Target, a bacterial DUF1643 domain-containing protein: MEILPVRQVVRCVPETYGTHRYLLEVRLREEALSGPRLAVILKNPSTASAVKSDPTIGKVEAWARRRNFATLLYVNLFAVRSTRPTPLNDWDYTYAVGPENDFYIREAAAQADTVVVAWGNSNGIDPARYDRRIREVLALLDGYRLQTVGEPTRRGYPRHGLLWNNEPELRDFSYFG

Starting design, a 70-residue minibinder: MFMSIFIRFSFHVLFSIFVRNGETNIFLNVREGFETRFFLYKFPASDERRLREAFEDVRRILEENRYLLQ

Co-folded model of the target and the binder:
Amino acid sequence: MEILPVRQVVRCVPETYGTHRYLLEVRLREEALSGPRLAVILKNPSTASAVKSDPTIGKVEAWARRRNFATLLYVNLFAVRSTRPTPLNDWDYTYAVGPENDFYIREAAAQADTVVVAWGNSNGIDPARYDRRIREVLALLDGYRLQTVGEPTRRGYPRHGLLWNNEPELRDFSYFG
Amino acid sequence: MFMSIFIRFSFHVLFSIFVRNGETNIFLNVREGFETRFFLYKFPASDERRLREAFEDVRRILEENRYLLQ
């Protein structure tokens, strides 16, 4: 008999499935009103409707549970849903980011005990567009301690949450590290 | 203990208030065209005077931008 871990979607914005997802809030322990809160900033949400079946979500949550986080807040560089990154090149920049995205990024960071950046390499997104968005988000988060899980990628980006296998510790984020 | 209230006043105006680590945090976002103005208030949760002043500011900002609340 296997005991399944507590997992409760507290909030998903917008609540109705659509073209964008700005925020996903997940409770990992029954006493979610207390305990540490983790904000994770990813690249963009997938088109998958089932949150549990998303490999990135699964890896991030497994890591967060091992670190005893009570609540996860997922936000993204770009709020538009896409399983592959290359379609982000074809949309208008403001549409790809999402008009409400900056609000939810700021709110998530302010709620969190730990803020992790985990957007990974551009992976086919136009580098100028990708680096522009990263700079905008870093400006939104000025004054927050930003961390990553594991070593940066060879291109200097924080590791994407999908790559957190056997990853040990938080480290301070360095944009040129 | 973490408790939060989120209000979407309109397509252009978002509001959030929560208490974290003994501090009240208030966020107001006003978007007009290409410009976004972000208003942040952070103070001890026990400070009722600052809470009242922050809500007065929020009320004033909402009144000044009433045309965005439609």

The binder lays a four-stranded sheet across a mostly helical site. On the target, aromatic F103 and Y104 sit among charged E100, D102, R106 and E107. Target P99 lies toward one end, and A110, Q111 and D113 toward the other, near L33 and R37. All structures and binding effects here are computed guesses, and none has been measured.

## Trial 1: R20I

Binder R20, on strand 2, rests against target R37 and Q111, hydrogen-bonds to the Q111 backbone and forms a salt bridge with D113. Once R20I is in the sequence, predicted affinity is lower. No reliable pose emerges, plausibly because isoleucine can make neither polar contact.

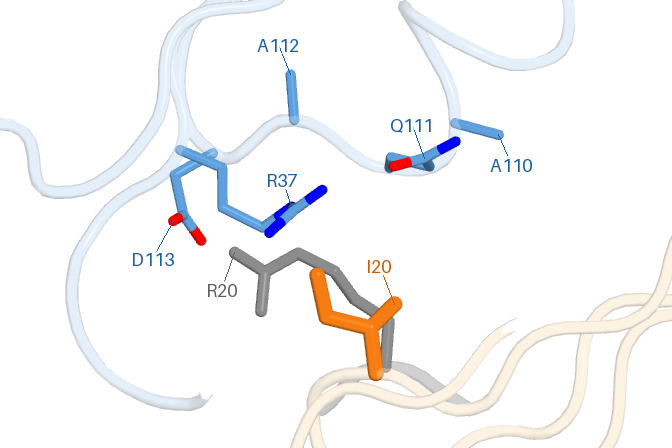
R20I overlaid on the parent's pose, with the old side chain gray, the new one orange and target residues including R37, Q111 and D113 blue. Throughout, dashed lines are the polar contacts of just the one model drawn; the discussion ignores those that don't recur across predictions.

## Trial 2: M1R+F18R+R31K

Binder M1, in a loop, grazes target L33. F18 on strand 2 covers target A110 and Q111, and R31 on strand 3 meets target P99. According to the prediction, this variant binds worse than the parent sequence. Its placement is uncertain. Arginine may suit the A110 patch poorly, but the three effects cannot be separated.

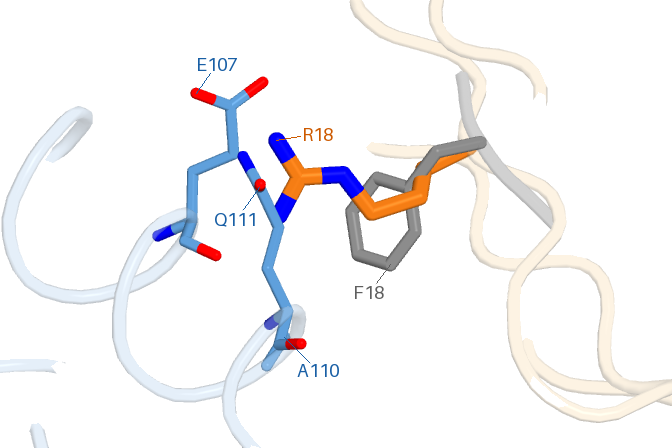
F18R overlaid on the parent's pose, beside target E107, A110 and Q111.

## Trial 3: R8Y

Binder R8, on strand 1, forms a salt bridge with target E100. With R8Y, the binder is expected to hold the target more loosely. There is no dependable pose, and losing the charge pair is the likely cause.

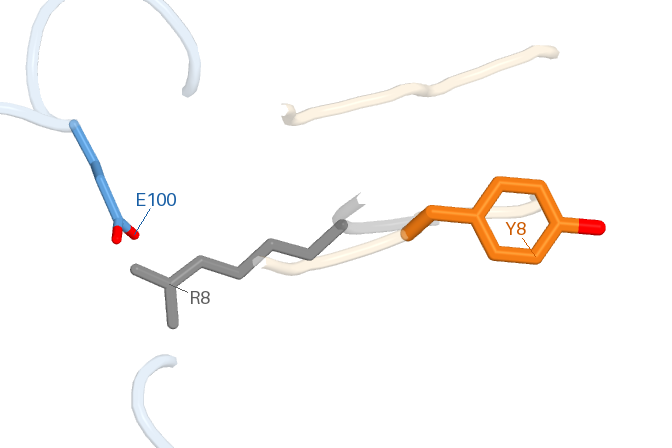
R8Y beside target E100.

## Trial 4: R20N

This edit puts asparagine where binder R20 reaches target R37, Q111 and D113. The variant shows poorer predicted binding and no convincing pose. Polarity alone seems insufficient, since asparagine, like isoleucine, is short and uncharged.

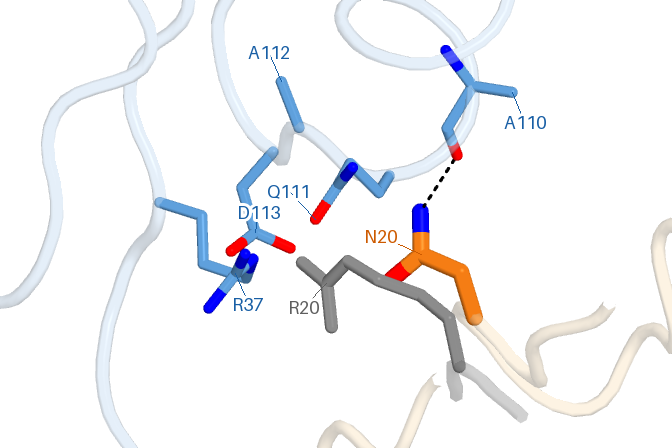
R20N near target R37, Q111 and D113.

## Trial 5: S16N+R31T+F38Y

Binder S16, on strand 2, touches target F103 and hydrogen-bonds to E107. Binder R31 meets target P99, and F38 on strand 4 lies against target R106. Together the substitutions reduce computed affinity. The pose is unresolved, and no single edit can be blamed.

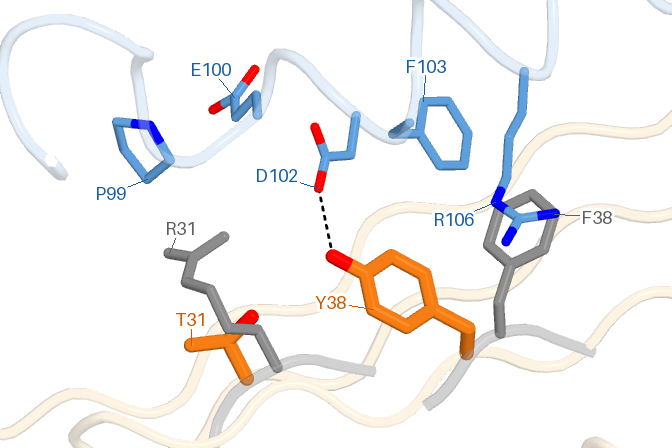
F38Y and R31T with target P99, E100, D102, F103 and R106.

## Trial 6: F6V

Binder F6, on strand 1, contacts target F103 and Y104. With F6V in place, modelled affinity is about the same, and the edit is not kept. Valine retains only the F103 contact. Binder S4 gains a hydrogen bond to target E107, while binder F27 loses touch with that glutamate. The ring at position 6 appears dispensable.

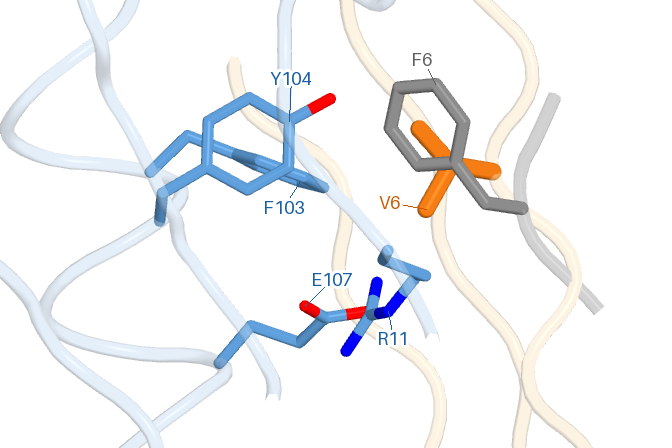
F6V with target R11, F103, Y104 and E107.

## Trial 7: S16F

Binder S16 sits against target F103 and E107, hydrogen-bonding to the latter. The prediction has S16F binding worse than the parent sequence, with no trustworthy pose. Phenylalanine lacks the hydroxyl and probably crowds the helix.

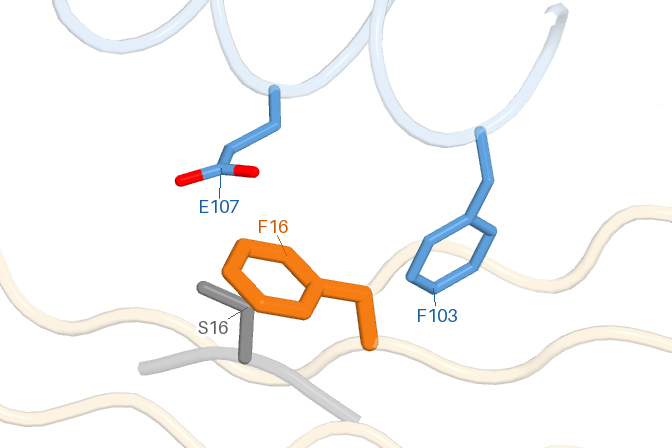
S16F beside target F103 and E107.

## Trial 8: R20K

Lysine replaces the binder arginine that contacts target R37, Q111 and D113. R20K is predicted to bind more tightly and becomes the parent sequence. K20 keeps the Q111 packing and D113 salt bridge but gives up R37 and the backbone hydrogen bond. Binder F11 also gains contact with target P99. Taken with R20I and R20N, this suggests a need for length and positive charge, though it leaves lysine's advantage over arginine unclear.

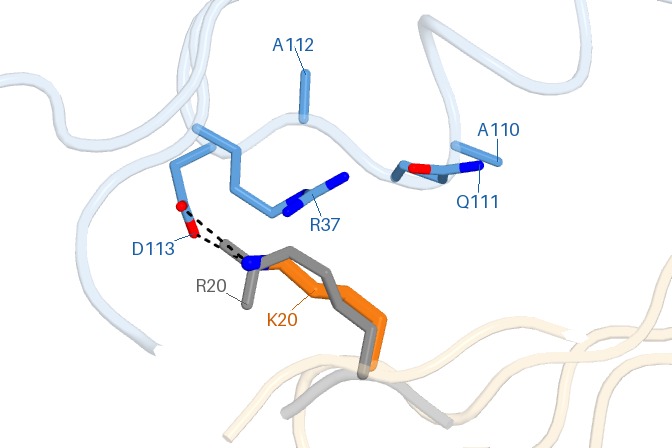
R20K near target R37, Q111 and D113.

## Trial 9: L40E

Binder L40, on strand 4, only brushes target R106. The L40E variant shows better computed binding and is carried forward. E40 makes no steady contact at this stage, so attraction to the nearby arginine is only a possible explanation.

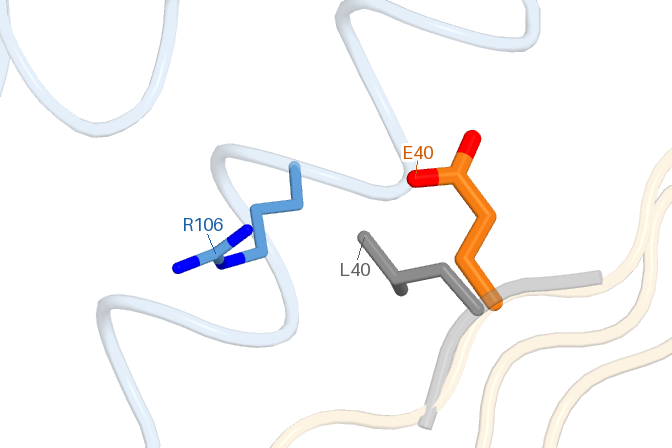
L40E beside target R106.

## Trial 10: L14F

Binder L14, on strand 2, nestles against target E100 and F103. The L14F substitution sharply reduces predicted affinity and leaves no credible pose. Both side chains are hydrophobic, so the larger, rigid ring probably does not fit.

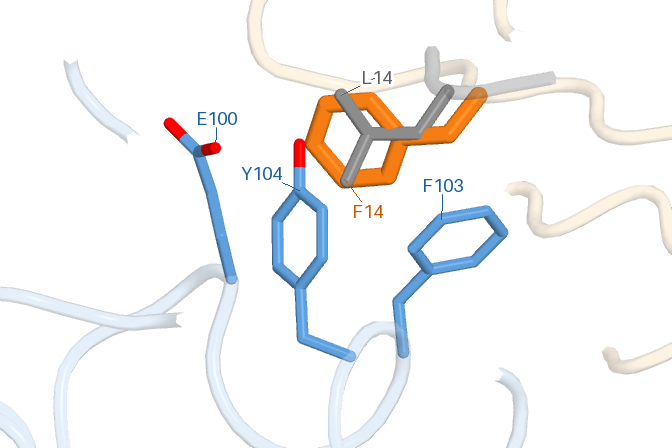
L14F with target E100, F103 and Y104.

## Trial 11: F15A

Binder F15, also on strand 2, has only marginal contact with target F103. Once F15A is in, expected affinity is far lower. Alanine's contact is equally faint. Elsewhere, binder F27 loses target F103 and E107, while binder F6 gains target E107 and binder F38 gains target D102 and L140. F15 may support the fold that positions its neighbors.

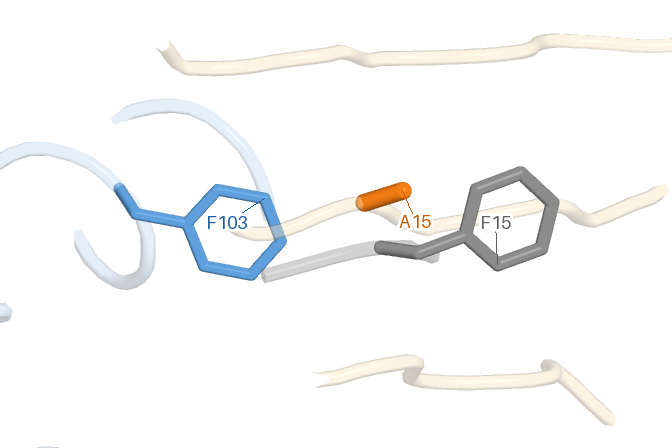
F15A near target F103.

## Trial 12: N29G

Binder N29, on strand 3, leans on target F103. According to the prediction, N29G binds much like the parent sequence, which stays as it is. Glycine hardly reaches F103, but new contacts may compensate: binder R31 hydrogen-bonds to the target P99 backbone, and binder F34 and F38 meet target T94 and L140, respectively.

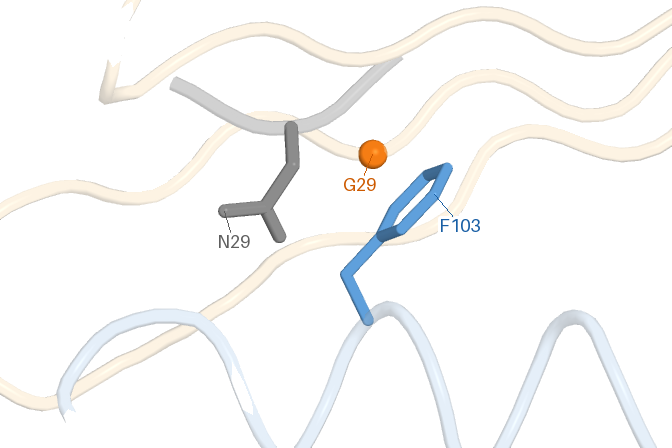
N29G beside target F103.

## Trial 13: F34E

Binder F34 occupies a loop with no lasting target contact. With F34E, modelled binding is tighter, and the edit is kept. E34 has no steady partner either, so the contacts do not explain the gain. Glutamate may simply suit an exposed loop better.

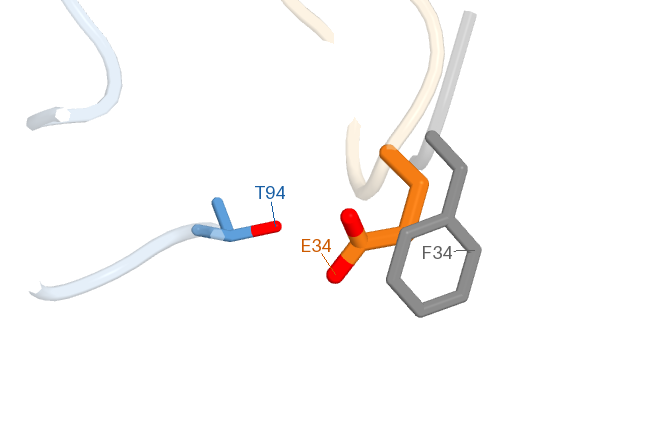
F34E near target T94.

## Trial 14: F27G

Binder F27, on strand 3, spans target F103, R106, E107 and A110. The F27G variant shows much poorer predicted binding. Glycine holds none of these contacts and the pose shifts, costing binder F2 its backbone hydrogen bond with target L33. Binder L14 and R31 also lose target Y104 and P99, respectively. A side chain here likely helps seat the whole sheet.

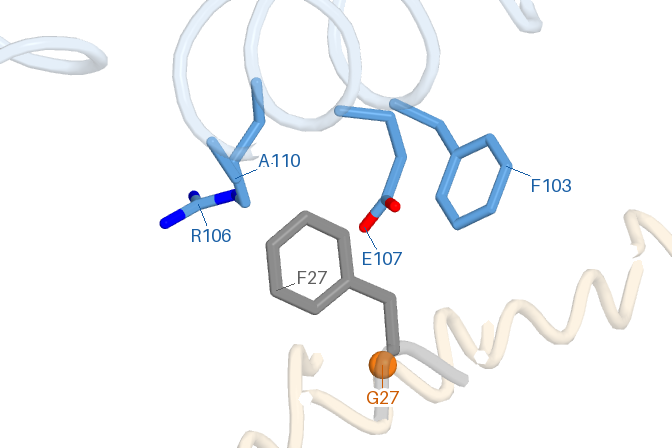
F27G with target F103, R106, E107 and A110.

## Trial 15: F11D

In the current parent sequence, loop residue F11 just skims target E100. The F11D substitution enhances computed affinity and is retained. D11 also skims E100, a like charge, so the contacts offer no explanation. Removing an exposed hydrophobic ring might help.

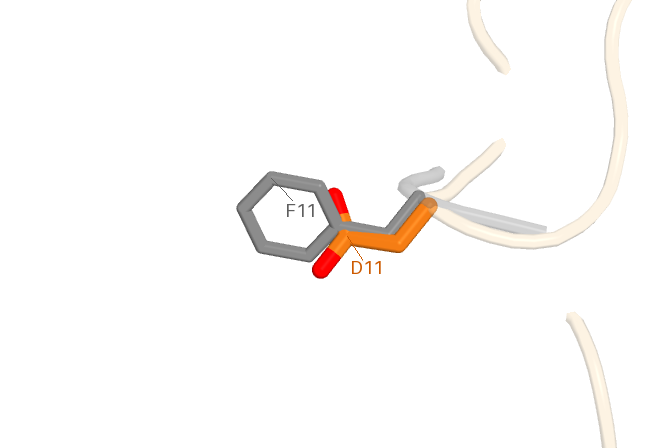
F11D, with no target residue close enough to draw.

## Trial 16: F27I

Isoleucine replaces the binder ring lying across target F103, R106, E107 and A110. With F27I present, predicted affinity is essentially unchanged, and the parent sequence stands. I27 keeps F103 and E107. Binder S16 and F38 pick up target F103, binder R31 hydrogen-bonds to the target P99 backbone, and binder L14 loses target Y104. Unlike glycine, isoleucine apparently supplies enough bulk.

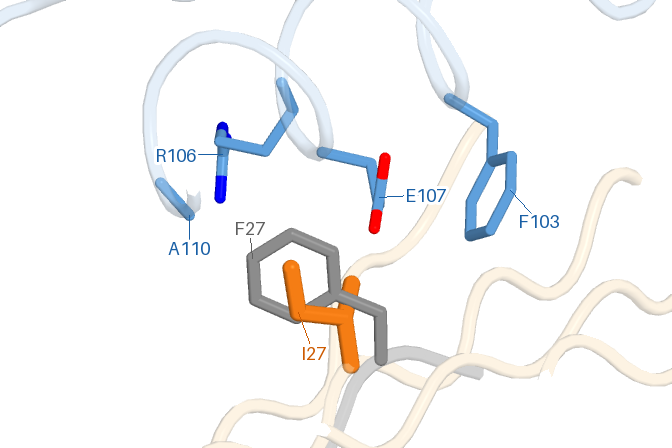
F27I with target F103, R106, E107 and A110.

## Trial 17: F27I+N29G+Y41F

Binder F27 covers target F103, R106, E107 and A110, and binder N29 also touches F103. Y41, on strand 4, has no stable target contact. The prediction has this variant binding better than the parent sequence, so all three edits are kept.

I27 now rests on target E107, G29 scarcely reaches target F103, and F41 still has no steady partner. Binder K20 trades its salt bridge with target D113 for a hydrogen bond to the A112 backbone. Binder R31 and E34 gain hydrogen bonds to the target's P99 backbone and T94, respectively. F27I and N29G are each neutral alone, the latter in an earlier parent, and Y41F is never tried alone, so the credit goes to the combination.

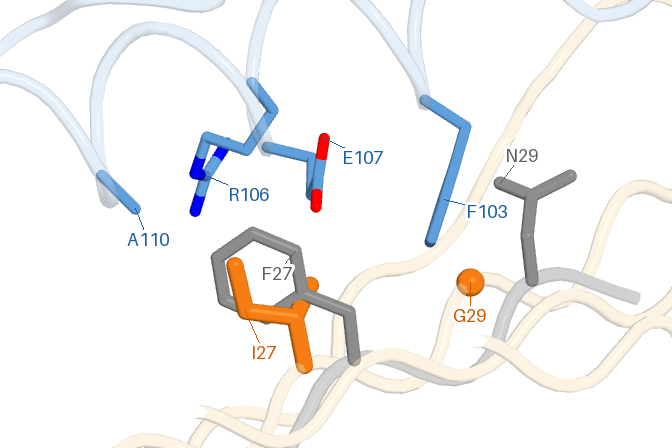
F27I and N29G with target F103, R106, E107 and A110.

## What the target wants

The best design carries F11D+R20K+F27I+N29G+F34E+L40E+Y41F and is predicted to bind far better than the start: MFMSIFIRFSDHVLFSIFVKNGETNIILGVREGEETRFFEFKFPASDERRLREAFEDVRRILEENRYLLQ

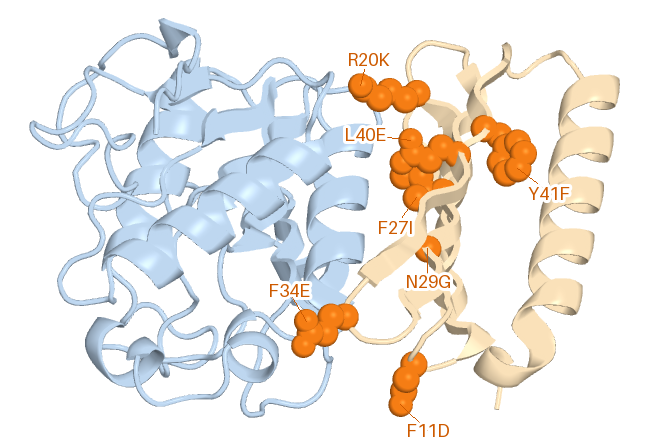
The final complex, with the target pale blue, the binder pale orange and side chains that differ from the start as orange spheres.

The predictions favor a closely fitted hydrophobic face over the target helix. Binder position 14 suits leucine against target E100, F103 and Y104, and position 27 needs bulk such as phenylalanine or isoleucine. Binder F15 matters despite hardly touching the target. Binder F2, F18 and F38 supply further packing, though none is edited alone.

Around that face, they favor binder R8 opposite target E100, a small hydrogen-bonding S16 opposite target E107, and a long positive side chain at position 20, preferably lysine. Acidic residues do better than the original hydrophobic ones at binder positions 11, 34 and 40. In the final model E34 hydrogen-bonds to target T94 and E40 pairs with target R106, although D11 sits near the like charge of target E100.

The changes to avoid, by these predictions, are phenylalanine at binder position 14 or 16, stripping the bulk from 15 or 27, and removing the positive charge at 8 or 20.